Student: What is the target, and where does the binder sit?

Tutor: It is the copper chaperone PCu(A)C. An antibody Fv is modelled against a site made of strands bearing methionines and arginines, together with neighboring loops rich in proline and other nonpolar residues.

Student: Here is the target sequence: MKSAALPLLLAGLLLAGGAHANDAAHIRASHAWIRVLPGALPAGAYVTLENDGNQPVALRGASSSVYAEVMLHRSSREGGVSRMAMVDALNVPAHGKAELAPAGYHLMLMRPHAPVKPGDTVTLTLQFGDGSTLATDFVARPANAMDAGDDHATPAMDHDAMPHGH

And here is the starting Fv: VH: QVQLVQSGAEVKKPGASVKVSCKGSGYISIYATIHWVRQAPGQRLEWIGEILSYYGDTKYNQKFKGRVTLTVDISASTAYMELSSLRSEDTAVYYCARVDPDDDEPLTIIWGQGTLVTVSS VL: DVVMTQSPLSLPVTPGEPASISCRSSQSPLDSNGNIWYNWYLQKPGQSPQLLIYGTSNRASGVPDRFSGSGSGTDFTLKISRVEAEDVGVYYCMQFSDSSATFGQGTKVEIK

Predicted complex (target, then binder):
């Protein structure tokens, strides 16, 4: 039983390896940064996600050892008042990209275990729809920052957590 | 537009307590921090403390710790400051200020109109 | 506790001329383990305070560009490049950190 099915599964797995790869394997993160505020105010995290896969990938959220709570939010402005609402996912189109940026989608970072200041690096573990993850380093920036700055942060220390693509 | 409306002026005797309310109108972020600040006649602004609306986490100026309690009723969009064991030097205008995490304007602060608390024997 | 010290405490001004207010923090940046911000507020007569400058040098939304903030270490300055009649009131510096917030004494700005 096991031996006959196993050869066919191995051949199929080899041919379909990319088709069964986790969602995170197709995602490249860039321009990852955190806008920090003093006191108990939540921080916002931003990143550009590129998907080189043939299927859309959903970002569901993230986790951190630095922040006790991380939630995916979308900002909008109605009548001059900023509004933030939790969302279930952000879709990264096949062969496309999605941006977490001010005035749009962001990761809300709450209850840091210790103060986070401009210049600090914080690793967030991005979580995707199939349960796969991507560790990404975010650089903290001051409140008036609008982007990641000139120093482009590379994806997390495990650059090869995913197959080498490209 | 968001406005903060505080409860009316209060006259109290020494040793009493006062509870000042601060009600927001319109849309209010549950992630806002509410600060309380007072100003005695002819004196500087003095920070009393802060409360994070959603979690109820508080920090107090040590001068007031043990006499002040900050609370938030999220469903009523109302913050409260209770100050106990009142003394004549607690006579002041008490302000609430709401500090929002504003994604496209990084710091938005909205102040209440102030509440005069008079403590006299 | 952190002490914020303003100078001068009274500032008579002539409309159209520049004005400058200094503030000093007793807290050294080297003694801080957190994110410390220095803000400036204006309290016009009979009004609640309003934010002018946050994080040392950032102008709040709607604040005219004649207002500017600067500073480093423990020394901070608010400048008004050309004072207008509507700029009268009491100006406060403030430090805001993860552990405390402290205001200076205030500087009363009035027309000569």

How should I read the comparisons?

Tutor: Every structure and outcome is a model's prediction, untested by experiment. Each variant is compared with the template, meaning the best design so far. Numbering is sequential along each chain. Binder residues carry a VH or VL label, and all others belong to the target.

Student: What does isoleucine in place of VH Asp102, in CDR-H3, do?

Tutor: It ranks better and becomes the template. The aspartate forms a salt bridge with Arg77, whereas isoleucine rests against Leu37 and hydrogen-bonds to Arg35 through its backbone. VH Glu105 takes over the bridge to Arg77, so the binder seems to gain a nonpolar contact at little cost.

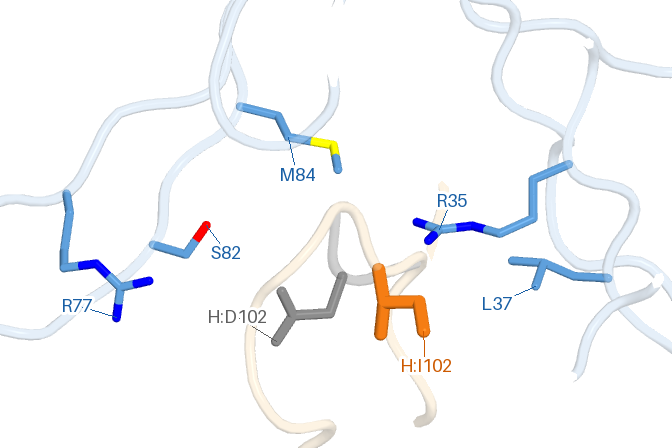
Isoleucine (orange) in place of VH Asp102 (gray), with target residues including Arg35, Leu37 and Arg77 in blue. Throughout, dashed lines are the polar contacts of just the one model drawn; a bond that most other predictions lack is treated as absent in the text.

Student: What about phenylalanine in place of VL Tyr38, with valine in place of VL Phe96?

Tutor: That variant ranks far worse, and the model cannot place it reliably. In the template, VL Phe96 of CDR-L3 covers Pro38 and Gly39, while VL Tyr38 has no consistent target contact. Valine may be too small to cover that loop, but either substitution could be responsible.

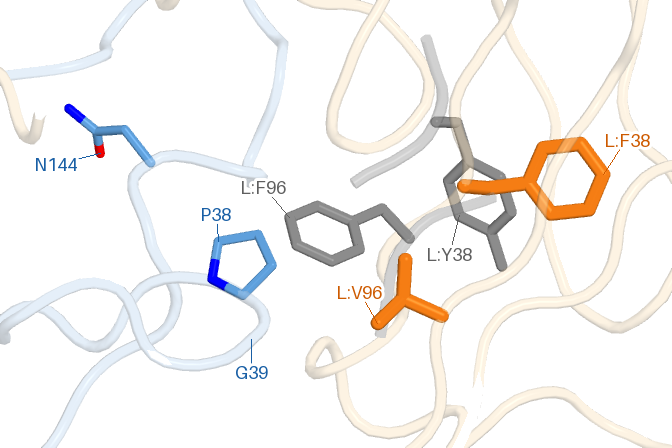
Phenylalanine at VL 38 and valine at VL 96, with target Pro38, Gly39 and Asn144.

Student: And glycine in place of VH Pro106?

Tutor: Predicted binding is reduced. Neither residue holds a steady contact with the target, yet nearby VH Asp103 loses hydrogen bonds to Arg35, Tyr46 and Ser75 while gaining one to Ser82. Proline's rigidity probably helps keep CDR-H3 in shape.

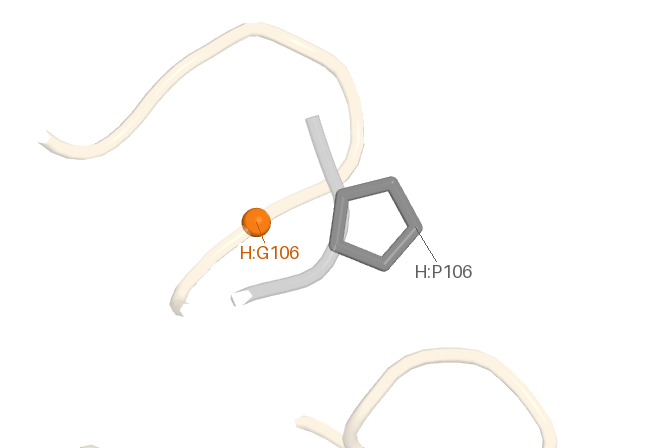
Glycine in place of VH Pro106, with no target residue near enough to draw.

Student: Suppose we put phenylalanine in place of VH Leu52 and tryptophan in place of VL Phe96?

Tutor: The pair outperforms the template in silico, and both are carried forward. In CDR-H2, leucine only grazes Ala40, but phenylalanine lies against Ala40, Pro42 and Met110. Tryptophan keeps Pro38 and Gly39 and adds Leu41. Larger aromatics plausibly cover this nonpolar patch more fully, though their contributions cannot be separated.

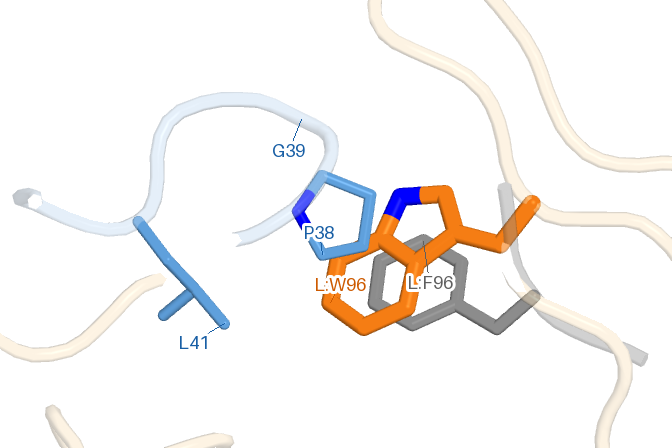
Tryptophan in place of VL Phe96, with target Pro38, Gly39 and Leu41.

Student: How about aspartate in place of VH Ile102, plus tyrosine in place of VH Asp104?

Tutor: This is computed to be unfavorable. Aspartate trades the Leu37 contact for a hydrogen bond to Ser82. Tyrosine still meets Ala103 but gives up Pro102 and a salt bridge to Arg77. The binder also shifts, so the cause is hard to assign.

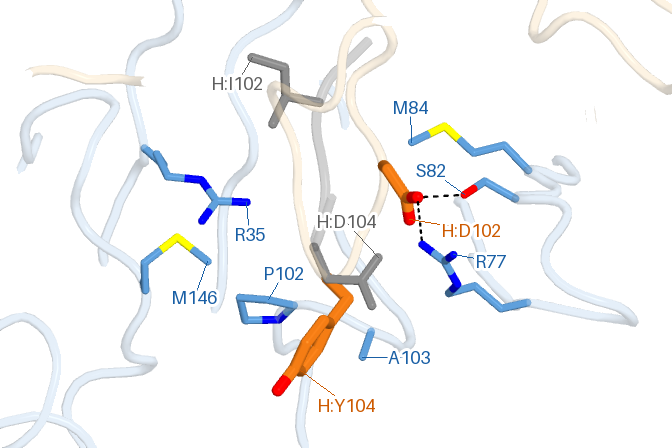
Aspartate at VH 102 and tyrosine at VH 104, with target Arg77, Ser82, Pro102 and Ala103.

Student: What happens with lysine in place of VH Tyr31, in CDR-H1?

Tutor: Predicted binding is greatly reduced. Tyrosine hydrogen-bonds to His73 and nestles against it and Met108, while lysine merely brushes Met84. A flexible, charged chain appears a poor substitute for the ring on these strands.

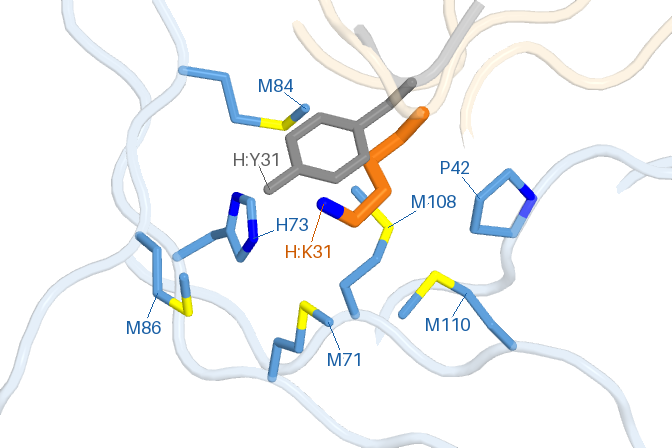
Lysine in place of VH Tyr31, with target His73, Met84 and Met108.

Student: And leucine in place of VH Phe52, with glutamine in place of VH Ile102?

Tutor: By the model, it is much less likely to bind. Leucine loses Pro42 and Met110, glutamine loses Leu37, and VH Asp103 drops its hydrogen bonds to Arg35 and Tyr46. Both substitutions remove nonpolar packing, so both may contribute.

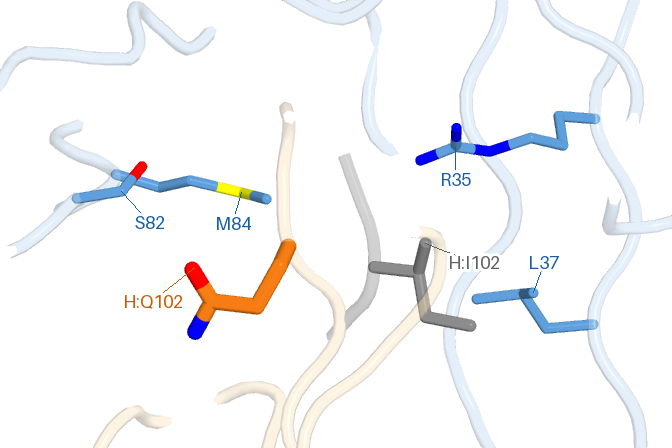
Glutamine in place of VH Ile102, with target Arg35, Leu37, Ser82 and Met84.

Student: How does histidine in place of VH Glu50, in CDR-H2, fare?

Tutor: Predicted binding is essentially unchanged, so the template stays. Glutamate hydrogen-bonds to the backbone of Ala40, whereas histidine leans on Gly39 and Ala40. One interaction may roughly repay the other.

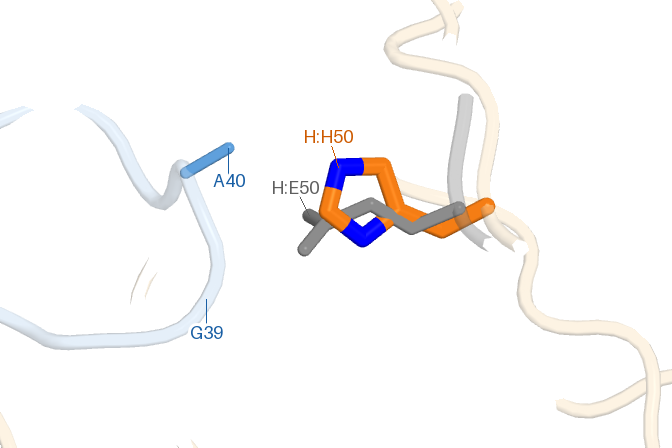
Histidine in place of VH Glu50, with target Gly39 and Ala40.

Student: What of glutamate in place of VL Asn33, in CDR-L1?

Tutor: It ranks about the same and is not kept. Asparagine only skims Pro115. Glutamate also comes near Lys117, but forms no salt bridge with it, which may be why the added charge brings nothing.

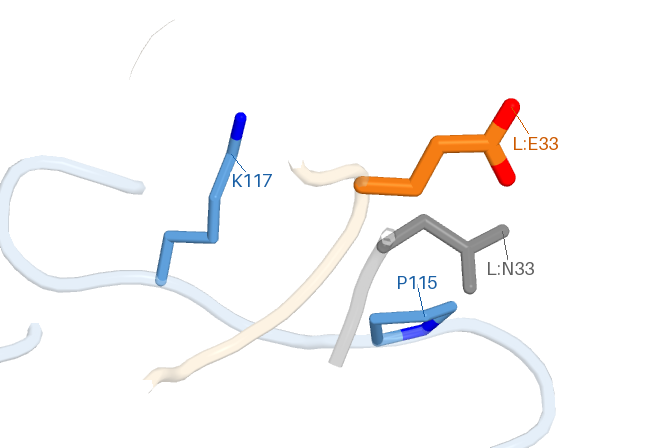
Glutamate in place of VL Asn33, with target Pro115 and Lys117.

Student: And arginine in place of VH Glu50?

Tutor: This one underperforms in silico. The hydrogen bond to Ala40 disappears, the binder moves, and VH Asp57 loses its salt bridge to Arg111. Since histidine is tolerated here, arginine's length or positive charge is a likelier culprit than the missing hydrogen bond.

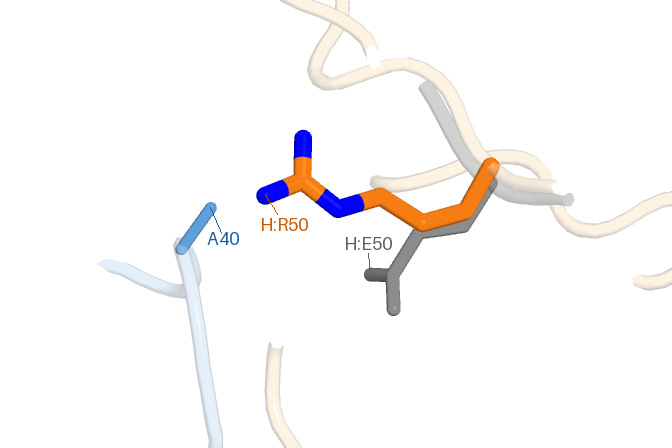
Arginine in place of VH Glu50 near target Ala40, with the old binder overlaid on the new pose.

Student: What about valine in place of VH Glu50, together with leucine in place of VH Val99?

Tutor: The variant ranks far worse. The new valine has no lasting target contact, and leucine meets Leu41 as its predecessor does. The binder settles differently, with VH Phe52 leaving Pro42 and Met110. Crowding by leucine or the smaller side chain at VH 50 could explain that.

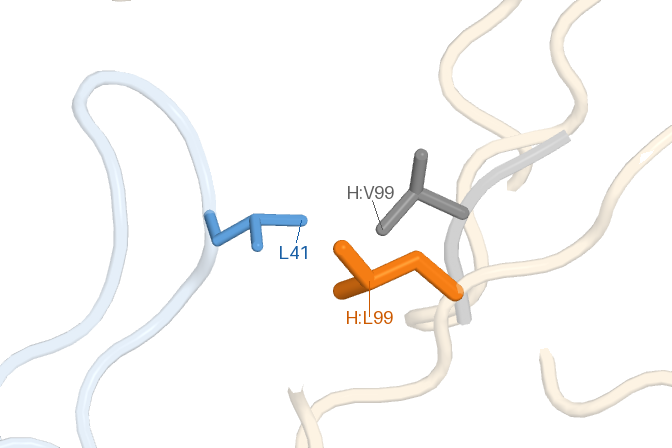
Leucine in place of VH Val99, with target Leu41.

Student: And tryptophan in place of VH Tyr27, with asparagine in place of VH Asp103?

Tutor: Together they are computed to be strongly unfavorable. Tryptophan keeps Arg83 but loses Val81. Asparagine retains Ser75 and Met84, but not Pro102 or the hydrogen bonds to Arg35, Tyr46 and the Ala103 backbone. That network may need a carboxylate, although neither substitution is seen alone.

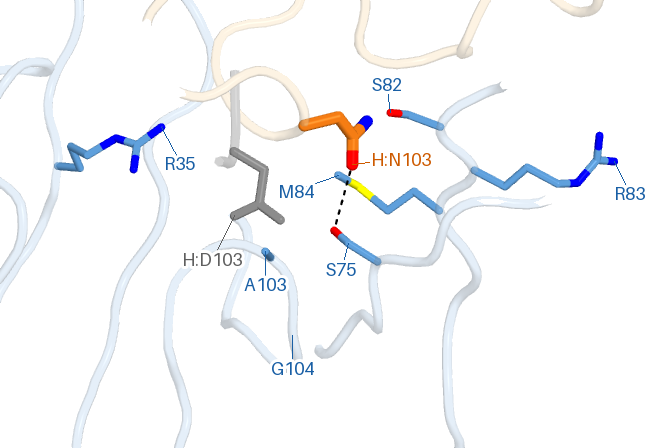
Asparagine in place of VH Asp103, with target Arg35, Ser75, Met84 and Ala103.

Student: What comes of valine in place of VH Thr33 and valine in place of VL Gly34?

Tutor: Predicted binding is improved, and both join the template. VH Val33 touches Ala40 and Leu41 as threonine does, and VL Val34 stays at the fringe of Pro115 and Lys117. VL Asn33 gains a hydrogen bond to Lys117. That bond, or removing a hydroxyl beside nonpolar residues, may help, but the substituted residues' own contacts explain little.

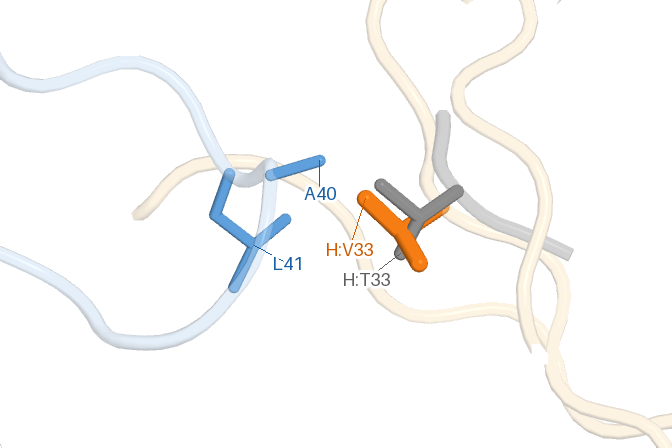
Valine in place of VH Thr33, with target Ala40 and Leu41.

Student: How about aspartate in place of VH Tyr55, in CDR-H2?

Tutor: It ranks worse. Tyrosine hydrogen-bonds to Glu69 and lies across Glu69, Met110 and Arg111. Aspartate makes a salt bridge with Arg111, but VH Asp57 loses its own, so the binder apparently sacrifices packing just to relocate a charge pair.

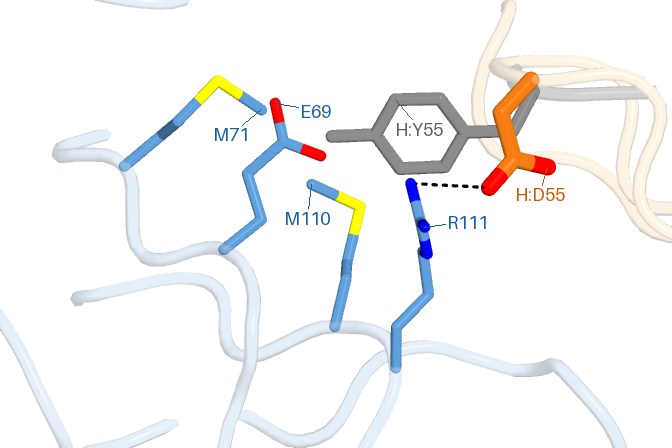
Aspartate in place of VH Tyr55, with target Glu69, Met110 and Arg111.

Student: And isoleucine in place of VH Tyr31, with serine in place of VL Asn58?

Tutor: That pair underperforms badly in silico. Isoleucine loses His73 and makes only glancing contact with Pro42, Met84 and Met108. In CDR-L2, the shorter serine loses the hydrogen bond to Asn144. Either loss could matter.

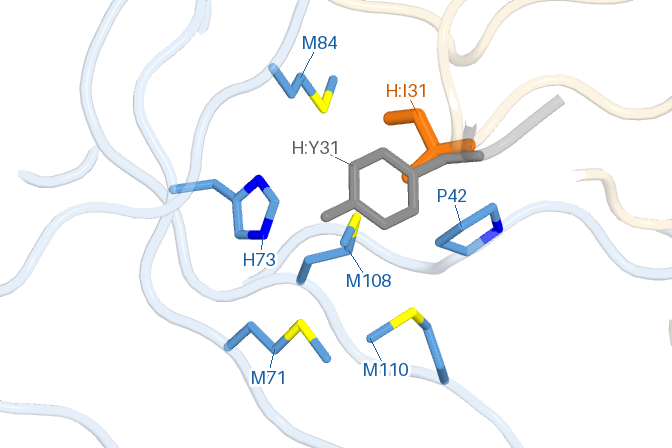
Isoleucine in place of VH Tyr31, with target Pro42, His73, Met84 and Met108.

Student: What does arginine in place of VH Tyr31 do?

Tutor: The model finds it far less likely to bind. Arginine lies along Met84 and Met108, but His73 and Met110 are lost and the binder shifts. As with lysine and isoleucine, the missing ingredient seems to be a ring that also hydrogen-bonds to His73.

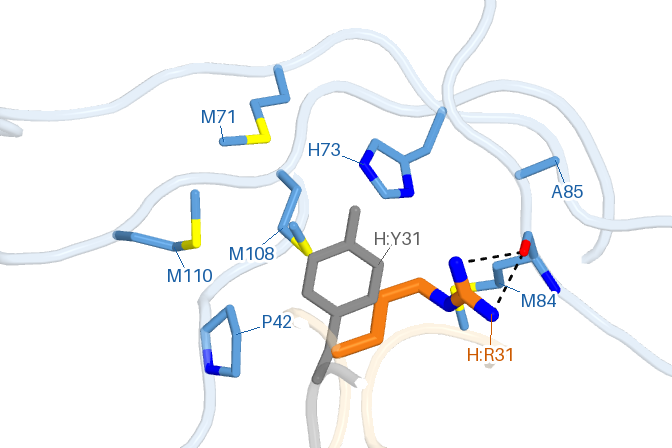
Arginine in place of VH Tyr31, with target His73, Met84, Met108 and Met110.

Student: Which design is best overall?

Tutor: The one carrying VH Val33, VH Phe52, VH Ile102, VL Val34 and VL Trp96. It ranks far better than the start, and its interface is predicted with confidence.

Its sequence is: VH: QVQLVQSGAEVKKPGASVKVSCKGSGYISIYAVIHWVRQAPGQRLEWIGEIFSYYGDTKYNQKFKGRVTLTVDISASTAYMELSSLRSEDTAVYYCARVDPIDDEPLTIIWGQGTLVTVSS VL: DVVMTQSPLSLPVTPGEPASISCRSSQSPLDSNVNIWYNWYLQKPGQSPQLLIYGTSNRASGVPDRFSGSGSGTDFTLKISRVEAEDVGVYYCMQWSDSSATFGQGTKVEIK

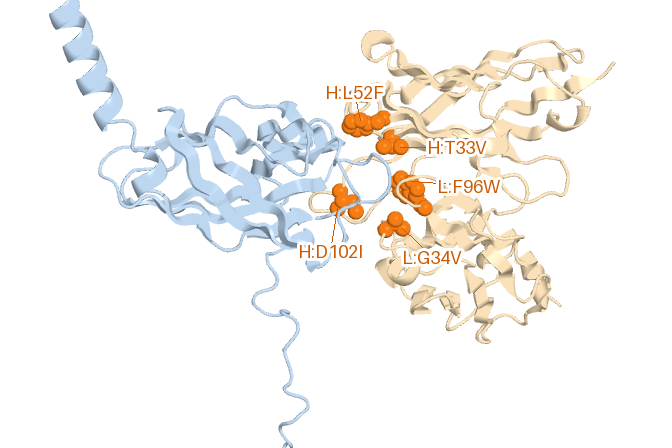
The whole final complex, with the target pale blue, the binder pale orange and side chains that differ from the start as orange spheres.

Student: So what does this target want from a binder?

Tutor: The predictions favor nonpolar cover over the loop from Leu37 to Pro42: large aromatics at VH 52 and VL 96, isoleucine at VH 102, and perhaps valine at VH 33. They favor tyrosines that both pack and hydrogen-bond, at VH 31 against His73 and at VH 55 against Glu69. They also favor keeping the acids, with VH Asp57 at Arg111, VH Glu105 at Arg77 and VH Asp103 in its hydrogen-bond network, probably braced by VH Pro106.

They disfavor charged replacements for those tyrosines, arginine at VH 50 and glycine at VH 106. Paired substitutions also caution against shrinking the side chains at VH 52 and VL 96, or making VH 102 polar.